A binder for this site on a bacterial TonB C-terminal domain-containing protein faces a mixed chemical problem: the strands carry lysine and arginine, while the surrounding loops offer aromatic rings, prolines and acidic groups.

The target sequence is: MKKLICLVLLLLNGCIARYKDISRLPEYSSLIGKHYVLTSDMYISGVNAPPGYGSEIDYYKISPIHPTWSGPELISRHILSTNNILTVKNIRKCTNCPFEDRIEAVVTTHPYIPAINDVPVRIRLKYLFSADFAKQTD

The starting design, a helical minibinder of 64 residues, is: GLPYAPEYERRFEILRRHAPEELAAFLRFIEETGVDSEATFRYYFDEFIEALDLPRDVYAELDQ

Predicted complex (target, then binder):
């Protein structure tokens, strides 16, 4: 029993982030539909979700950090230039992330258009609130 | 074997200069969780690095 419970907990905390939509919480609900213009170039990366069994993009990640340590799970990577506008669609919280209380915006981008359009494009909320990376335009 | 490629040792040296206690906690997490695949290690390392909020020049050094 204890070994099975521990194994299930490890599987829940494996390479797959799990999310709760928190868009309706008072702290975040005013962000929905808002626009942010990038003030620095960022990377937009198409990622195959762990455990890396396929070659499909399961989500895009927008980050200022170049993932030079990535392996075959990194399917694509592009520069998302400073003229891009991110529109907030929803806010979600990672429930199984071990290193921080990670809160993300799921966004759309313009003029950049991801090649795969039916998967989430995510950015950590802290980057939208940092003047180094973004500025709210509305 | 170790769950990470040898080139990670250079990144660990950089992190020991800039975030030594955080790196130690990360490596302890890897060991205690029993991470035994490079894919799982890369996932956690990426999440750990973004959590640190290091200066841009340190991230540039890690990327080399």

All structures here are computed, and each outcome comes from comparing predicted interfaces, not from measurement. Each mutant is made from the template, meaning the best design so far. Replacements are always in the binder, and target residues are marked as such.

Problem: The first mutant has lysine in place of Arg42 and histidine in place of Tyr59. Arg42, in helix 3, forms a salt bridge with target Glu73 and lies against target Ser70 and Gly71. Tyr59, in helix 4, rests on target Ile65. Is this mutant predicted to be the better binder?

Solution: No, it is predicted worse. His59 keeps its neighbour, but Lys42 trades the arginine's contacts for target Trp69, which binder Tyr8 and Arg11 leave. The lost salt bridge may contribute.

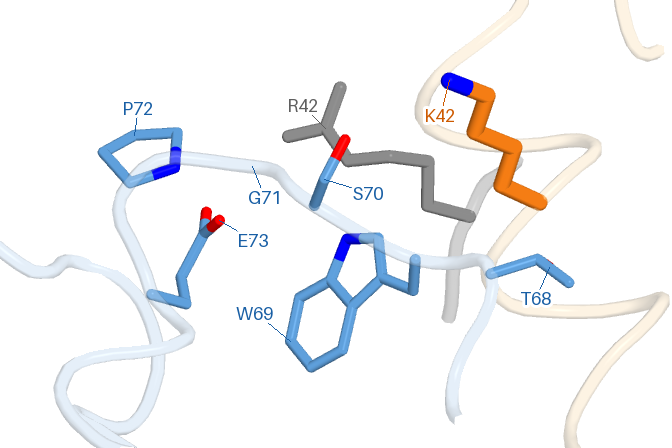
Lysine in place of Arg42, near target Trp69 and Glu73, with the old side chain gray, the new one orange and target residues blue. Dashes in these pictures mark polar contacts in a single prediction; only those that persist from model to model count as bonds in the text.

Problem: Arg11, in helix 1, leans on target Trp69. What does alanine in its place do to affinity?

Solution: Nothing meaningful; predicted affinity holds steady, and the template keeps arginine. Alanine still touches the ring, suggesting that this contact needs no long, charged side chain.

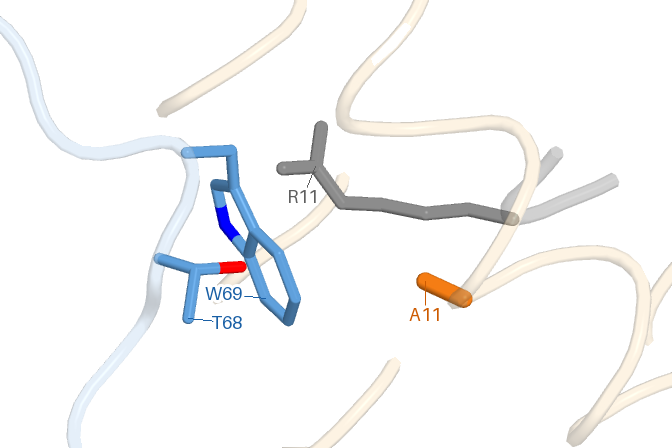
Alanine in place of Arg11, near target Thr68 and Trp69.

Problem: Would you expect histidine in place of Tyr59, beside target Ile65, to destabilise the complex on its own?

Solution: No, the complex is likely stabilised, and this mutant becomes the template. His59 still touches target Ile65, so its own contacts do not explain the gain. Elsewhere, binder Ser37 gains a hydrogen bond to the backbone of target Pro51, and binder Tyr43 gains one to target Arg102. This result points to Lys42 as the first mutant's liability.

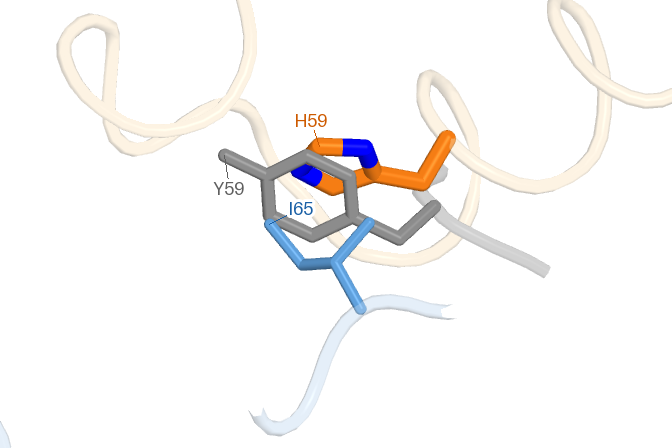
Histidine in place of Tyr59, beside target Ile65.

Problem: Asp46, in helix 3, hydrogen-bonds to target Trp69, and Asp63, in helix 4, touches target Thr68. Is a mutant with leucine in place of Asp46 and asparagine in place of Asp63 predicted to bind better?

Solution: No, it is predicted far worse. Asn63 bonds to the backbone of target His66, while Leu46 touches target Trp69 but cannot hydrogen-bond to it. Losing that polar group is a plausible cause, though the replacements are not separated.

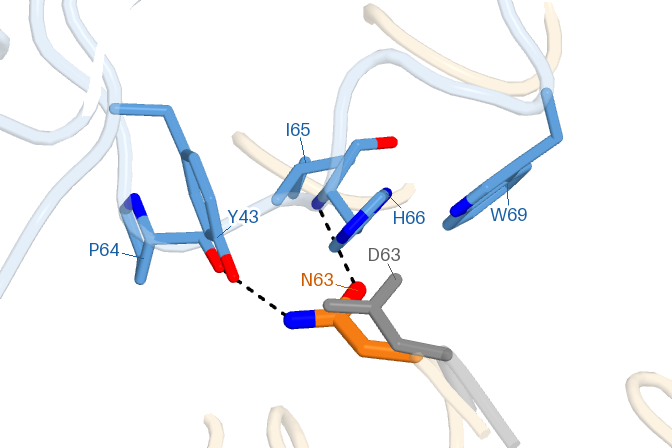
Asparagine in place of Asp63, near target Ile65 and His66, with the old binder laid onto the new pose.

Problem: Phe26, in helix 2, sits against target Phe99. What does tyrosine in its place do to affinity?

Solution: It lowers predicted affinity sharply. The rings still meet, but the hydrogen bonds from binder Ser37 and Tyr43 disappear. The added hydroxyl may be costly to bury in a nonpolar spot.

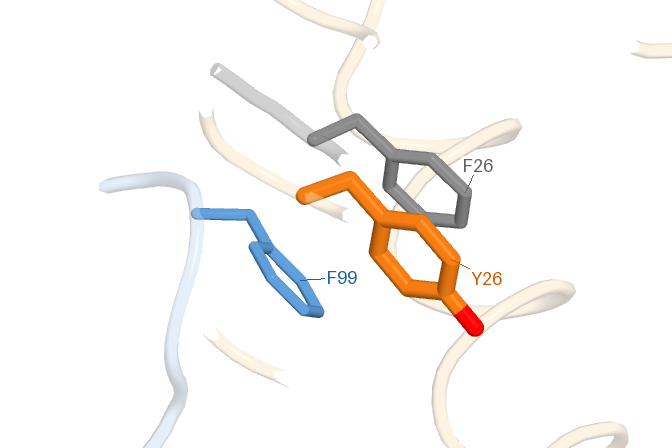
Tyrosine in place of Phe26, beside target Phe99.

Problem: Phe29, in helix 2, covers target Pro98 and Phe99, while Ile49, in helix 3, grazes target Trp69. Would you expect leucine in place of Phe29 and threonine in place of Ile49 to destabilise the complex?

Solution: No, stability likely stays the same, and the template is unchanged. Leu29 reaches both partners, and Thr49 makes no lasting contact. An aliphatic side chain seems sufficient at position 29.

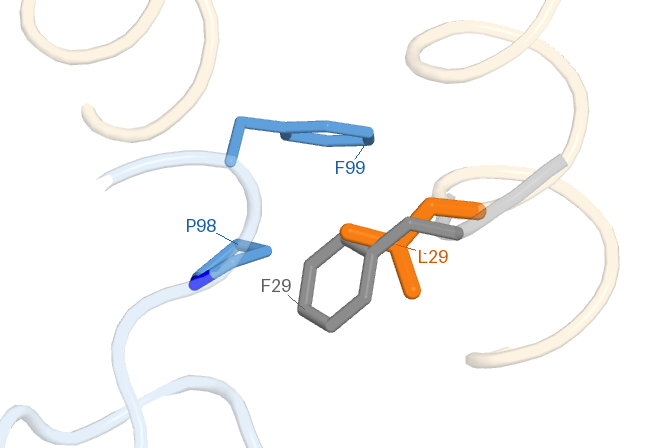
Leucine in place of Phe29, near target Pro98 and Phe99.

Problem: This mutant has tyrosine in place of Asp46, which bonds to target Trp69, and alanine in place of Asp63, which touches target Thr68. Is it predicted to be the better binder?

Solution: No, it is predicted worse. Tyr46 spreads over target Lys61, Ile65, Pro67 and Trp69, bonding to target Ser63 and the Ile65 backbone, while Ala63 loses touch. Extra contacts may not repay the removal of two acidic groups.

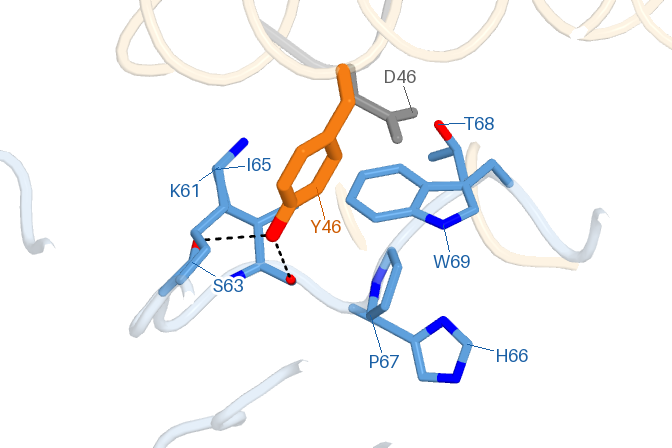
Tyrosine in place of Asp46, among target Lys61, Ser63, Ile65 and Trp69.

Problem: Thr33, in helix 2, has no consistent partner on the target. What does arginine in its place do to affinity?

Solution: It lowers predicted affinity. Arg33 finds no partner either, so direct contacts leave the result unexplained.

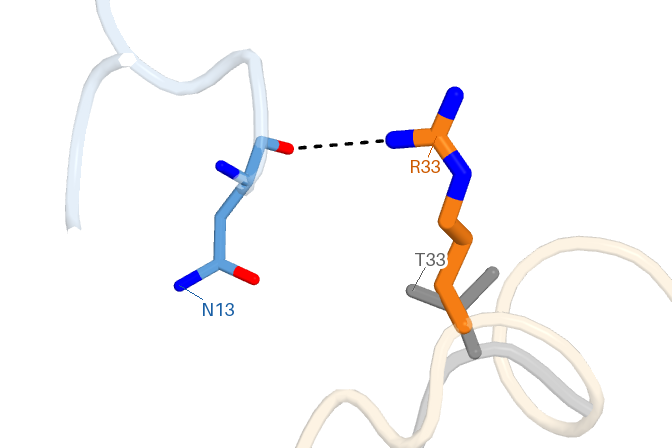
Arginine in place of Thr33, with target Asn13 and the old binder laid onto the new pose.

Problem: Tyr8, in helix 1, rests on target Trp69, and Asp63 on target Thr68. Would you expect isoleucine in place of Tyr8 and lysine in place of Asp63 to destabilise the complex?

Solution: Yes, it is likely much destabilised. The binder shifts, Ile8 leaves the target, and Lys63 reaches target Tyr43 and the backbone of target Asp41. Either the lost aromatic contact or the reversed charge could be responsible.

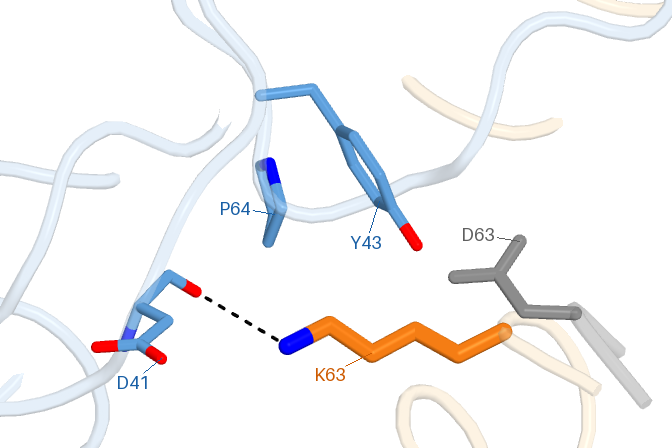
Lysine in place of Asp63, near target Asp41 and Tyr43, with the old binder laid onto the new pose.

Problem: Arg11 touches target Trp69, while Glu47, in helix 3, forms salt bridges with target Lys61, Arg102, Arg122 and Arg124. Is a mutant with tryptophan in place of Arg11 and lysine in place of Glu47 predicted to bind better?

Solution: No, it is predicted far worse. Trp11 keeps the ring contact, but Lys47 loses the salt bridges and brings positive charge near target Arg102. Reversing a charge that faces a basic cluster is the likelier cause.

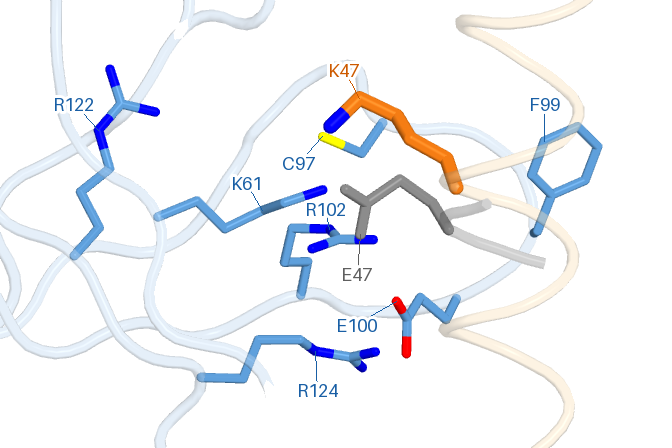
Lysine in place of Glu47, near target Lys61, Arg102, Arg122 and Arg124.

Problem: Ala51, in helix 3, touches target Glu100, and Leu62, in helix 4, brushes target Trp69. What does isoleucine in place of each do to affinity?

Solution: It lowers predicted affinity greatly. Ile51 meets target Phe99 as well as Glu100, and Ile62 skims target Thr68. Branching close to the backbone may crowd the interface or strain either helix.

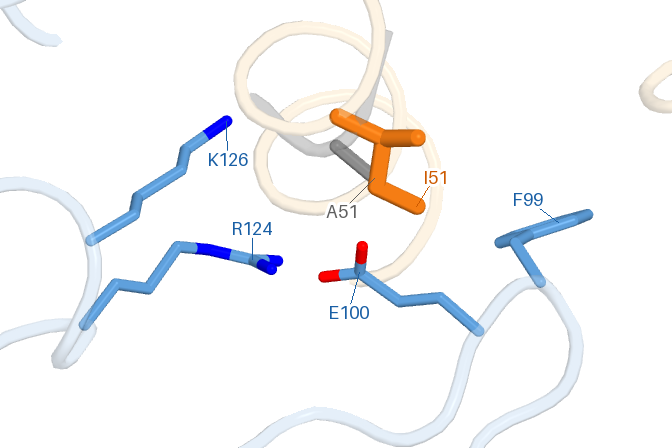
Isoleucine in place of Ala51, near target Phe99 and Glu100.

Problem: Phe26 meets target Phe99, and Ala51 meets target Glu100. Would you expect glutamine in place of Phe26 and phenylalanine in place of Ala51 to destabilise the complex?

Solution: Yes, it is likely severely destabilised. The binder cannot be placed reliably, so no new contacts can be read. Polarity at 26 and bulk at 51 are both suspects, given the earlier mutants.

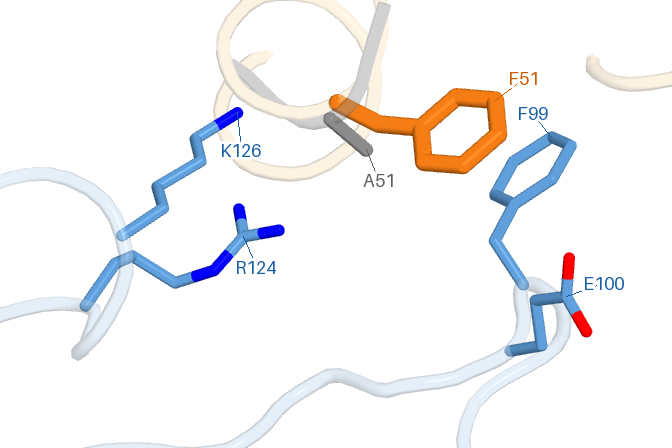
Phenylalanine in place of Ala51, with target Phe99, Glu100, Arg124 and Lys126.

Problem: His59 lies on target Ile65. Is a mutant with phenylalanine in its place predicted to be the better binder?

Solution: No, it is predicted comparable, and histidine stays. The binder repositions, bringing Phe59 against target His66 and Thr68. The new contacts may simply offset those given up.

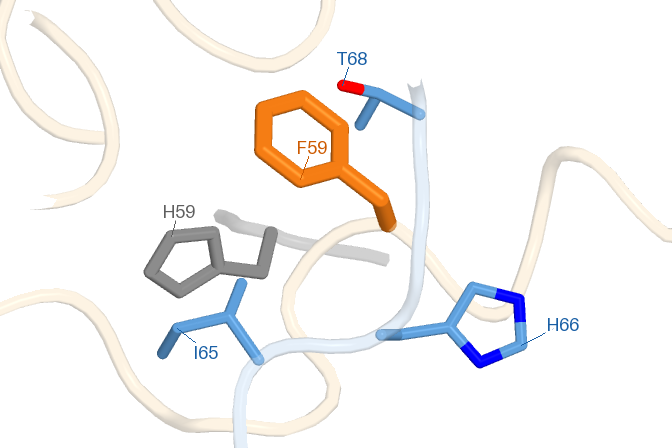
Phenylalanine in place of His59, near target Ile65, His66 and Thr68.

Problem: Phe26 touches target Phe99, and Phe45, in helix 3, touches target Trp69. What do tyrosine in place of Phe26 and valine in place of Phe45 do to affinity?

Solution: They lower predicted affinity steeply. Both keep their partners, though binder Asp46 loses its bond to target Trp69. Tyr26 alone already causes a large drop, so the effect of valine remains unclear.

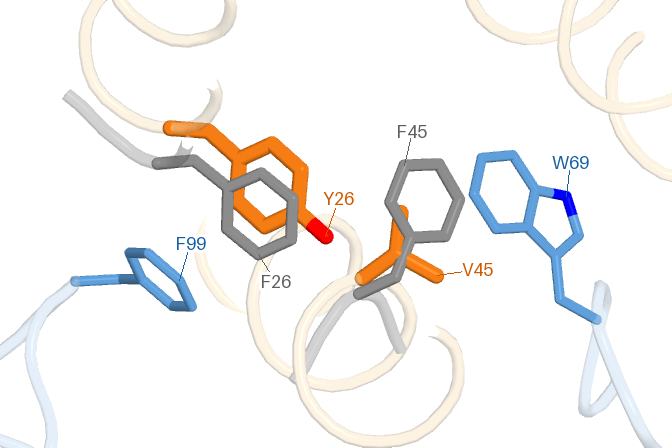
Tyrosine in place of Phe26 and valine in place of Phe45, with target Phe99 and Trp69.

Problem: Ala51 sits by target Glu100, and Asp63 by target Thr68. Would you expect serine in place of Ala51 and asparagine in place of Asp63 to destabilise the complex?

Solution: No, it is likely stabilised, and both replacements join the template. Ser51 keeps its neighbour, Asn63 bonds to the backbone of target Pro64 and His66, and binder Arg11 now bonds to target His66 and Thr68. Unlike aspartate, asparagine can donate hydrogen bonds, which may help, although neither replacement is tested alone. The earlier loss with Asn63 now looks more attributable to Leu46.

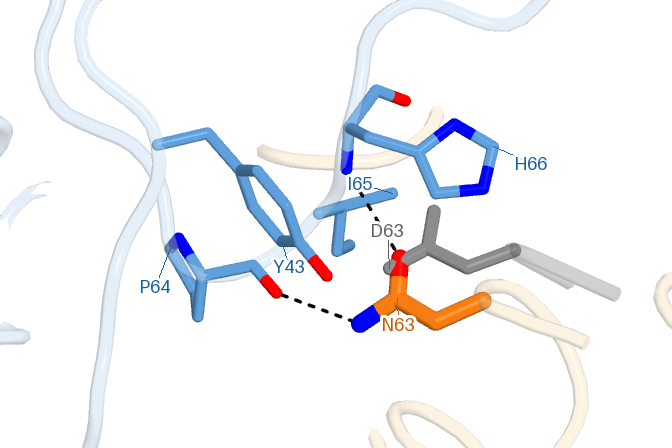
Asparagine in place of Asp63, near target Pro64 and His66, with the old binder laid onto the new pose.

Problem: In this template Asp46 bonds to the side chain and backbone of target Thr68, while Asp57, in helix 4, has no regular contact. Is a mutant with leucine in place of Asp46 and serine in place of Asp57 predicted to bind better?

Solution: No, it is predicted far worse. Leu46 touches target Lys61, Ile65 and Trp69 but forfeits the hydrogen bonds, and Ser57 stays off the target. Both mutants carrying Leu46 fare badly, suggesting that this loop prefers a small polar partner.

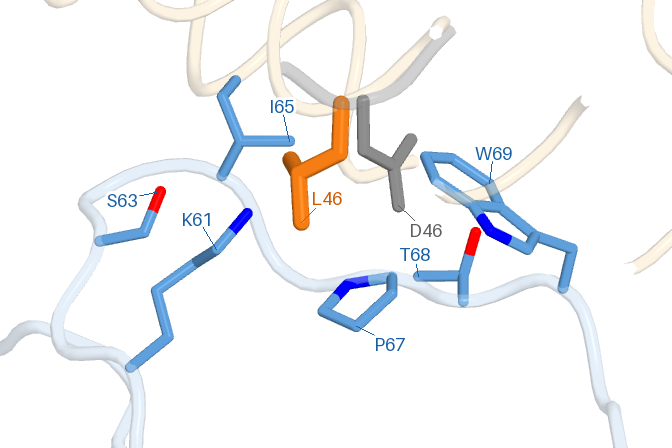
Leucine in place of Asp46, near target Lys61, Ile65, Thr68 and Trp69.

The best design has histidine in place of Tyr59, serine in place of Ala51 and asparagine in place of Asp63, and is predicted to bind far better than the start, with a confidently modelled interface.

Its sequence is: GLPYAPEYERRFEILRRHAPEELAAFLRFIEETGVDSEATFRYYFDEFIESLDLPRDVHAELNQ

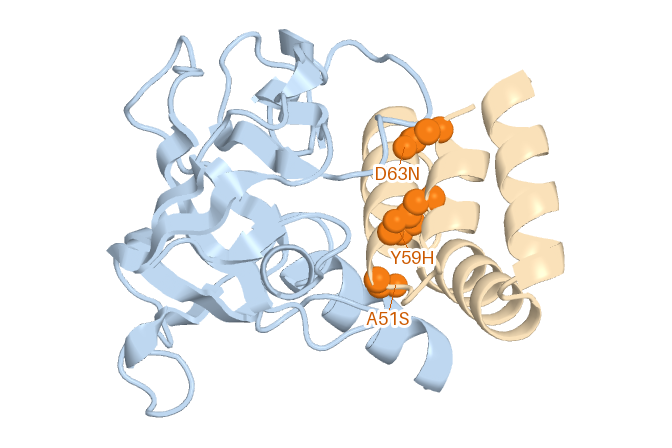
The final complex, with the target pale blue, the binder pale orange and side chains that differ from the start as orange spheres.

The predictions favor an acidic helix 3, with Glu47 facing the target's basic cluster, Glu50 (never varied) pairing with target Lys61 and Arg124, and Asp46 bonding to the loop around target Thr68. Arginine seems preferable to lysine at 42, opposite target Glu73. Around target Phe99 they favor nonpolar side chains: phenylalanine at 26, and phenylalanine or leucine at 29. Along the target loop from Pro64 to Trp69, the favored design offers Tyr8, histidine (or comparably phenylalanine) at 59, and asparagine at 63, the last together with a small residue at 51. The predictions discourage a polar group at 26 and arginine at 33 and, on the less certain evidence of paired replacements, positive charge at 47, leucine or tyrosine at 46, and bulk at 51.